Engineer: The target is bacterial dihydrofolate reductase: MPEVVIIAAVAKNRVIGKDNQLIWNIPEDMAHFKALTAGHTVIMGRKTWESLPPRFRPLPGRRNIVISRQAEYPVPGAELADSLDHALTLAASTATVFIIGGEQIYRQAMPLADRLEITEVDLEPEGDAWFPEIHAIDWQIAQKNTPSSQSGTGFSFLSYRRQR

The starting minibinder is: MKYSRKVKRKLRRIFKAIREEVDRTGSKDKALELLNKIIKNLSESEVPAALILFKWVSLADDPEEFREAIEDYKEKVDEQ

Modelled complex:
């Protein structure tokens, strides 16, 4: 089994998106995402795949696995899986996999994840997608980093490790 | 997604501004900084389109990919 890492940017009210799009512009988080996932396997749902710009679909320099129940759903340059378990089986020889969204995939991955890499965004925006609750009994903050914000929106990078 | 004529006009001004910034500076980071400043001053109706542009250009690793991402989004807008 690979190490399963969830990576997400999450508002204070747990919102992660609206209409399958970004709702903030934090360049440090985009750089953070690229730095952490570069060279690794990324697993995403169909809607997240469809939200990627065509030039960056698949995400370059990463093995892309897309989860969809639609048989033969086309994912040029990526691999199709019909479930999270199937995606993890495809990635069985990989050291680390990153779960990059969306809401349903995060919810399914939470029981399986070994580590969370969360960007906590200091906003409470309206949204239609939420990150699952991170229970303190299950998860311990291992590292917190709060860089200066170029855009003016406050944020912190939080690394969590699963508690035993 | 269909944008109003007003939003399309604003986007075209933004494309020009950030393209000129990356050409002048050789830096996608400075062009992203300019885009963020522009977004702060947009109306609510303009913000969602600009956040999509932000995503498209921020995934670029260098100035050439940044320019190409602008052109990709411009084509998508022009097809409406």
């Amino acid at each position: 089994m690979p190490e399963v890492v969830i990576i997400a940017a999450v508002a204070k009210n747990r919102v992660i998106g609206k209409d399958n799009q970004l709702i903030w512009n934090i360049p440090e988080d985009m750089a953070h995402f690229k730095a952490l996932t570069a060279g690794h396997t990324v697993i995403m749902g169909r809607k997240t795949w469809e939200s990627l710009p065509p030039r960056f679909r698949p995400l370059p320099g990463r093995r892309n696995i897309v989860i969809s129940r639609q048989a033969e759903y086309p994912v040029p340059g990526a691999e199709l899986a019909d479930s999270l378990d199937h995606a993890l089986t495809l990635a069985a020889s990989t050291a680390t996999v990153f779960i990059i969204g969306g809401e349903q995939i995060y919810r399914q991955a939470m029981p399986l994840a070994d580590r969370l890499e969360i960007t906590e965004v200091d906003l409470e925006p309206e949204g239609d997608a939420w990150f699952p609750e991170i229970h303190a009994i299950d998860w311990q903050i291992a590292q917190k980093n709060t860089p200066s914000s170029q855009s003016g929106t406050g944020f912190s990078f939080l690394s969590y490790r699963r508690q035993r | 997604m269909k944008y109003s004529r007003k939003v399309k006009r604003k986007l075209r001004r933004i494309f020009k501004a950030i393209r000129e910034e990356v050409d002048r500076t050789g830096s996608k980071d400075k062009a992203l900084e300019l885009l963020n400043k522009i977004i702060k001053n947009l109306s609510e109706s303009e913000v969602p389109a600009a956040l999509i542009l932000f995503k498209w250009v921020s995934l670029a690793d260098d100035p050439e990919e940044f320019r190409e991402a602008i052109e990709d989004y411009k084509e998508k807008v022009d097809e409406q």

Analyst: Every structure and binding outcome here is a computer prediction, not a measurement.

Engineer: What does Asn36Asp/Ile39Val/Glu65Val do to the starting design?

Analyst: It ranks far worse. Originally, Asn36 and Ile39 on the binder's second helix both meet the target's Asn25, through a hydrogen bond and packing respectively, while Glu65 only grazes its Phe56. The variant cannot be placed reliably, so its contacts are unknown. Aspartate lacks asparagine's side-chain hydrogen-bond donor and valine is shorter than isoleucine, which may loosen the hold on Asn25.

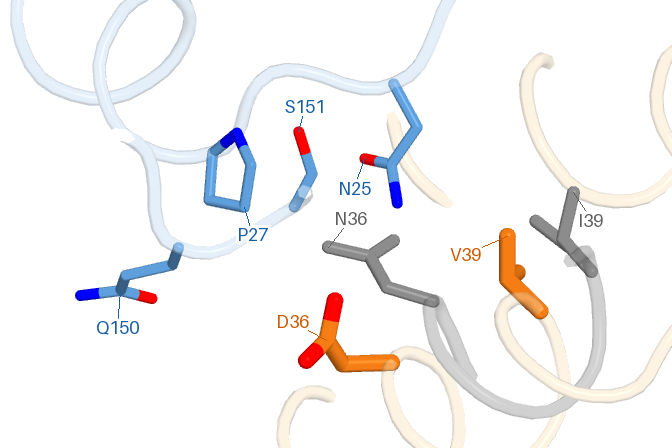
Asn36Asp and Ile39Val near the target's Asn25, Pro27 and Gln150, with old side chains gray, new ones orange and target residues blue. The close-ups each come from a single predicted structure, whose polar contacts are dashed; the description keeps to bonds found in a majority of the models.

Engineer: And Asn36His/Lys40Leu/Glu65Gly?

Analyst: This is a much poorer predicted binder. His36 keeps a hydrogen bond to the target's Asn25 and adds others to the backbone of Asn25 and Ser151, yet the binder's Glu33 leaves target Gln150 and its Phe54 leaves target Leu22. Leu40, like the lysine, hardly reaches the target. Gly65 has no stable contact and might weaken the fourth helix.

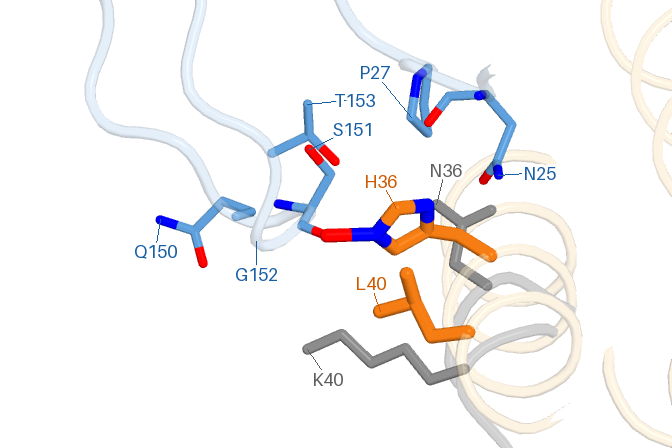
Asn36His and Lys40Leu beside the target's Asn25, Gln150 and Ser151.

Engineer: What about Lys28Glu/Glu33Gln/Leu59Arg/Asp61Phe?

Analyst: The modelled interface deteriorates sharply. Glu28 removes a like-charge pairing with the target's Lys34, but Phe61 gives up a salt bridge to that lysine for packing around it. Arg59 loses the leucine's contacts with target Met30 and Pro53, and Gln33 moves from target Gln150 to Pro27. The binder's Ile39 and Leu51 also lose contacts along the target's Ile23–Asn25 loop, suggesting that the whole binder shifts.

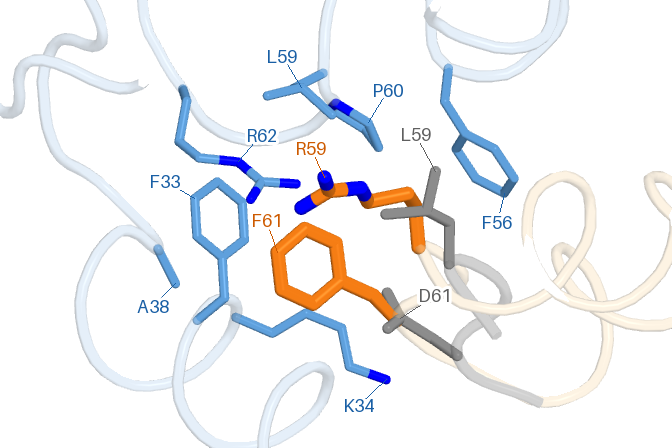
Leu59Arg and Asp61Phe among the target's Phe33, Lys34, Phe56 and Arg62.

Engineer: How does Lys55Leu/Trp56Tyr/Glu68Leu fare?

Analyst: It ranks better and becomes the incumbent. On the third helix, Lys55 lay against the target's Leu22 and hydrogen-bonded to Ser51. Leu55 drops those bonds and nestles between Leu22 and Pro53, nonpolar neighbours that plausibly suit it. Tyr56 covers target Pro53 and Pro54 as tryptophan did. Leu68 loses a salt bridge to target Arg55 but still rests against it, while the binder's Asp72 keeps its own bridge and adds packing. The three swaps share the credit.

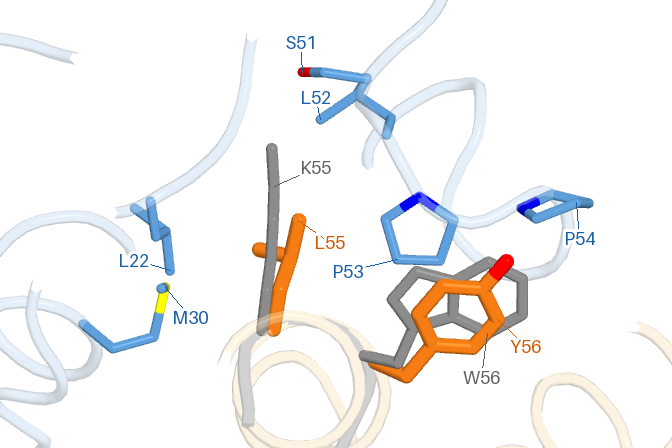
Lys55Leu and Trp56Tyr with the target's Leu22, Ser51, Pro53 and Pro54.

Engineer: With that incumbent, what comes of Glu33Asp/Asn36Ile/Asp61Asn/Leu68Lys?

Analyst: The swaps are predicted to diminish binding greatly, and no dependable binding position emerges. Ile36 cannot make the asparagine's hydrogen bonds to the target's Asn25 and Gln150, and Asp33 has less reach toward Gln150. Neutral Asn61 cannot form a salt bridge with target Lys34, while Lys68 would put a positive charge beside target Arg55. Any of these could contribute.

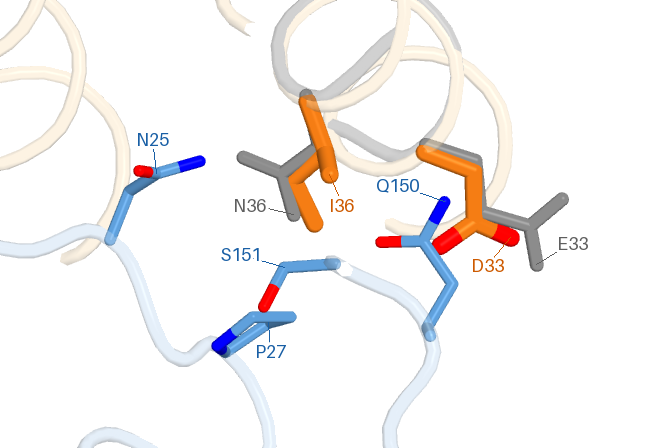
Asn36Ile and Glu33Asp, overlaid on the incumbent's pose, near the target's Asn25 and Gln150.

Engineer: Take Asn36Gln/Ile52Leu/Phe54Trp/Leu55Ala.

Analyst: That design ranks far below the incumbent. Gln36 trades hydrogen bonds to the target's Asn25 and Gln150 for contact with Pro27. Leu52 recedes from target Gln21, and little Ala55 scarcely reaches target Leu22 and Pro53. Trp54 keeps the phenylalanine's partners and adds target Met30, but the binder's Ile39 and Ala60 lose their contacts. One larger ring apparently cannot offset a looser fit elsewhere.

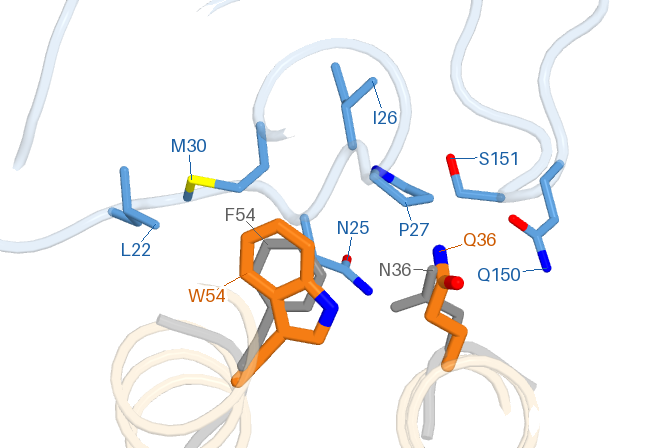
Phe54Trp and Asn36Gln with the target's Leu22, Asn25, Pro27 and Met30.

Engineer: What happens with Ser58Asp/Leu59Phe/Asp72Trp?

Analyst: The modelled interface deteriorates badly, leaving the binder's placement uncertain. In the incumbent, Ser58 and Leu59 end the third helix against the target's Met30, with their backbones hydrogen-bonded to Lys34. Aspartate would bring charge to that methionine, and phenylalanine may crowd the space. Trp72 also forfeits the salt bridge to target Arg55.

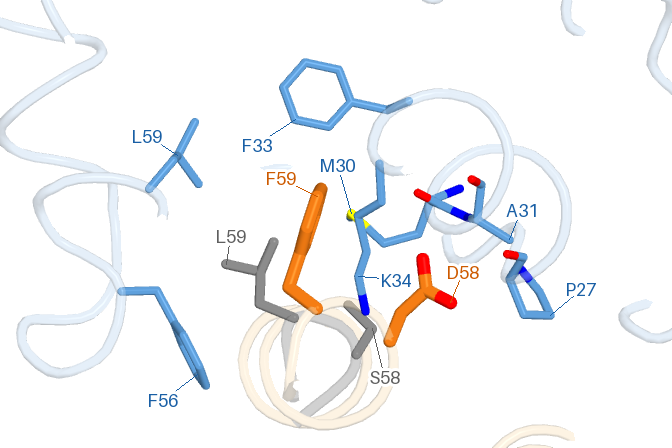
Leu59Phe and Ser58Asp, overlaid on the incumbent's pose, near the target's Met30, Lys34 and Phe56.

Engineer: And Tyr3Leu/Val22Leu/Glu33Ala/Ala69Ser?

Analyst: This is a better predicted binder and takes over as the incumbent. Binder positions 3 and 22, in a loop and the first helix, have no lasting target contact before or after. Ala33 only brushes the target's Gln150, where glutamate packed, and Ser69 skims target Arg55 and Phe56 as alanine did. The contacts do not explain the gain.

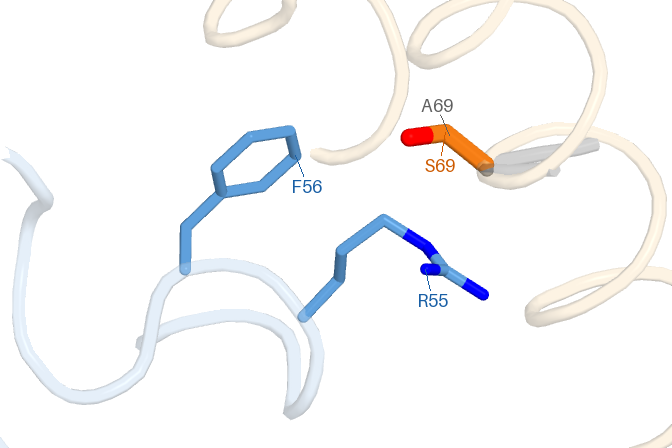
Ala69Ser beside the target's Arg55 and Phe56.

Engineer: Building on that, what does Met1Glu/Asn36Leu/Leu51Ser/Leu59Gln give?

Analyst: It ranks much worse. Ser51 hydrogen-bonds to the target's Asn25 but surrenders the leucine's packing across Ile23, Trp24 and Asn25. Gln59 bonds to the backbone of target Met30 but loses Pro53, Leu59 and Lys34 on the target. Leu36 replaces its hydrogen bond to Asn25 with packing, and Glu1 loses a faint touch on target Gln21. The new polar bonds seem poor compensation for the lost nonpolar coverage.

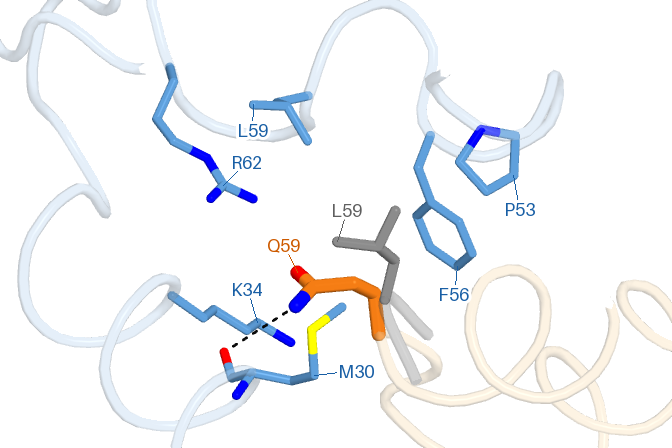
Leu59Gln among the target's Met30, Lys34, Pro53 and Phe56.

Engineer: How about Lys28Tyr/Pro48Asp/Tyr56Phe/Glu65Gln?

Analyst: The set is predicted to diminish binding substantially. Pro48, on the third helix, made a backbone hydrogen bond to the target's Gln21, which Asp48 hardly reaches. Tyr28 ends the like-charge pairing with target Lys34 but finds no partner. Phe56 still covers both target prolines, and Gln65 stays peripheral. The binder's Leu55 loses target Leu22 and its Leu59 loses the bond to Lys34, so the helix may sit differently.

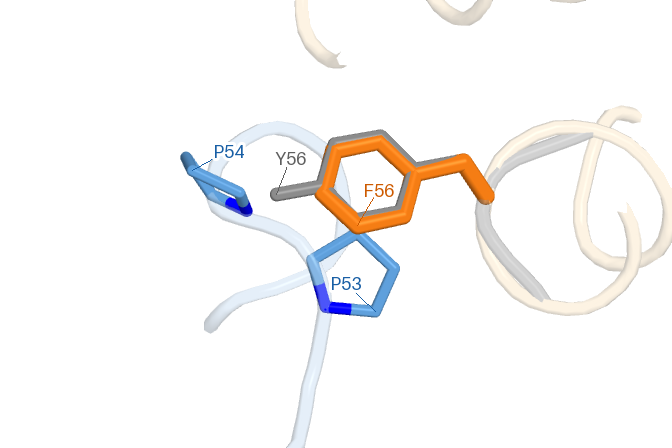
Tyr56Phe against the target's Pro53 and Pro54.

Engineer: What of Leu59Arg/Ala60Tyr/Asp61Phe/Glu65Val?

Analyst: It is a far poorer predicted binder, with no trustworthy pose. In the incumbent, the backbones of Leu59 and Ala60 and the charge of Asp61 all engage the target's Lys34, while Glu65 is marginal. Putting arginine on the nonpolar patch around target Met30, enlarging the loop residues and removing the salt bridge could each disrupt this corner.

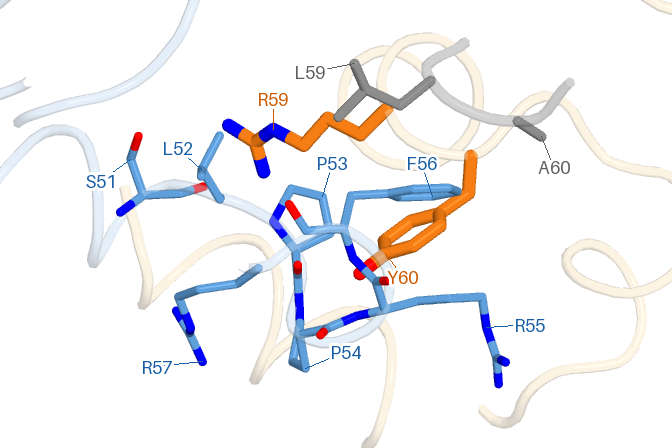
Leu59Arg and Ala60Tyr, overlaid on the incumbent's pose, near the target's Pro53, Arg55 and Phe56.

Engineer: And Lys28Met/Pro48Ser/Leu51Ile/Asp72Gly?

Analyst: It ranks far worse, again without a settled placement. Ser48 loses proline's rigidity beside the target's Gln21, and isoleucine's branching near the backbone may fit target Ile23 and Trp24 less well than leucine. Gly72 cannot bridge to target Arg55. Any relief from removing Lys28's charge near target Lys34 fails to rescue the design.

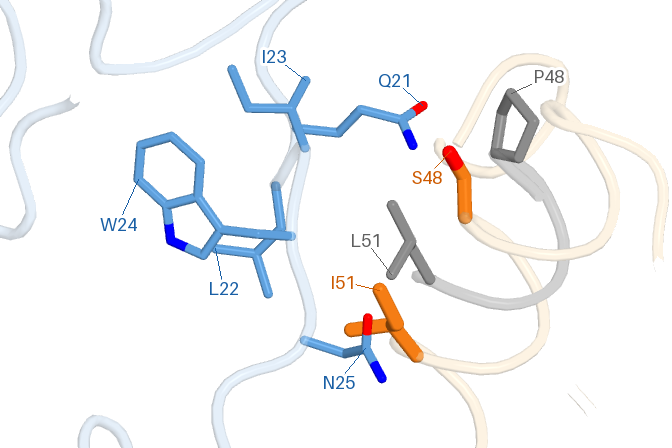
Leu51Ile and Pro48Ser, overlaid on the incumbent's pose, along the target's Gln21–Asn25 loop.

Engineer: What does Lys16Arg/Lys37Glu/Glu44Pro do?

Analyst: It ranks about level, so the incumbent stays. None of the original residues, spread over the first three helices, holds a steady target contact, and neither Arg16 nor Pro44 gains one. Glu37 adds a hydrogen bond to the target's Gln150, and the binder's Lys40 settles against target Ser151. These additions at the rim bring no evident net benefit.

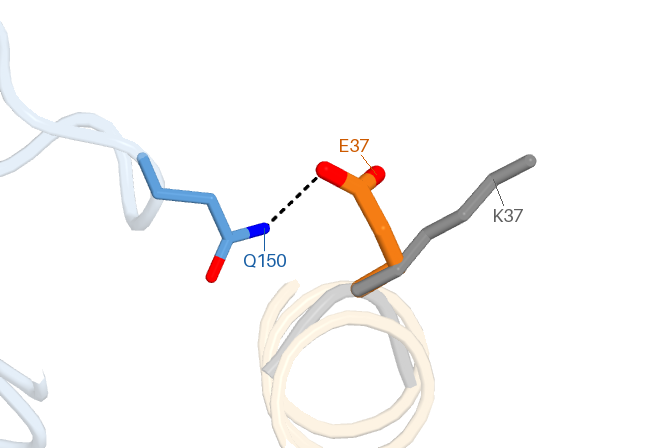
Lys37Glu next to the target's Gln150.

Engineer: How does Lys28His/Ala33Glu/Ile39Val/Tyr56Phe compare?

Analyst: The modelled interface deteriorates severely, and the binder has no clear position. Val39 shortens a side chain that met the target's Asn25, Phe56 drops a hydroxyl from the ring covering target Pro53 and Pro54, and His28 reduces the charge near target Lys34. Glu33 restores the starting residue near target Gln150. Val39 and Phe56 each appeared in an earlier losing design, but neither is isolated.

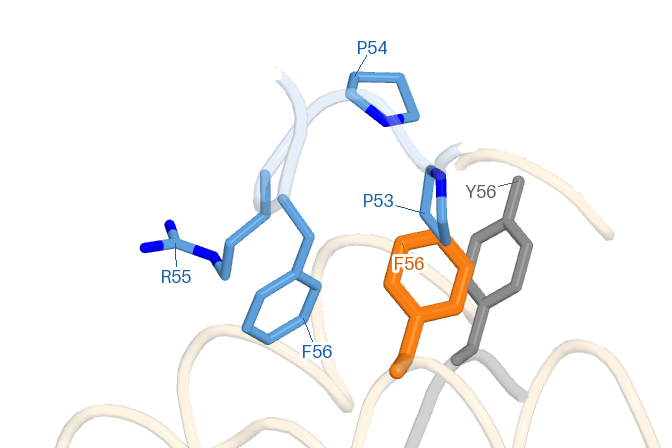
Tyr56Phe with the target's Pro53, Pro54, Arg55 and Phe56.

Engineer: And Lys28Arg/Ser58Thr/Glu65Gln/Ser69Arg?

Analyst: These swaps are predicted to diminish binding heavily, and the pose is unresolved. Thr58 adds a methyl group where serine fits against the target's Met30, and Arg28 keeps a positive charge near target Lys34. Positions 65 and 69 only skirted target Arg55 and Phe56, but losing an acid and adding an arginine there could repel Arg55.

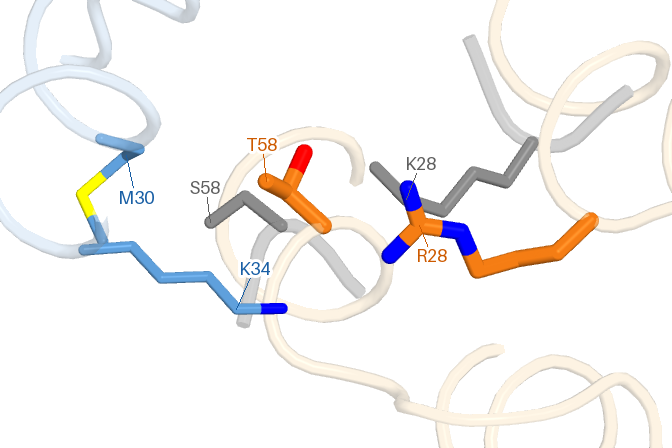
Ser58Thr and Lys28Arg near the target's Met30 and Lys34.

Engineer: Which design comes out best overall?

Analyst: The one combining Lys55Leu/Trp56Tyr/Glu68Leu with Tyr3Leu/Val22Leu/Glu33Ala/Ala69Ser. It ranks better than the start and has a confidently predicted interface.

Its sequence is: MKLSRKVKRKLRRIFKAIREELDRTGSKDKALALLNKIIKNLSESEVPAALILFLYVSLADDPEEFRLSIEDYKEKVDEQ

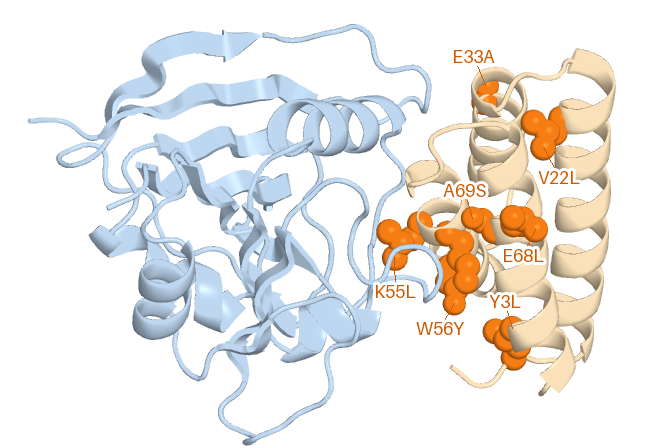
The whole final complex, with the target pale blue, the binder pale orange and side chains that differ from the start as orange spheres.

Engineer: What does this target want from a binder?

Analyst: The predictions favor a largely nonpolar third helix, though grouped swaps make each preference an inference. The binder's Leu51, Ile52 and Phe54 cover the target from Gln21 to Pro27. Leucine at 55 fits between target Leu22 and Pro53, and an aromatic ring at 56, tyrosine in the best design, covers Pro53 and Pro54. Small Ser58 and nonpolar Leu59 meet target Met30.

Around that core, they favor Asn36 and Ile39 at the target's Asn25, Pro48 at its Gln21, Ala60 and acidic Asp61 at its Lys34, and Leu68 with acidic Asp72 at its Arg55.

They disfavor designs that shrink the core leucines, put polar or bulkier residues at binder position 59, remove those acids or add positive charge near target Arg55. Every design replacing the binder's Asn36 or Lys28 ranks far worse, despite that lysine's like-charged neighbour. Extra hydrogen bonds do not appear to make up for lost core packing.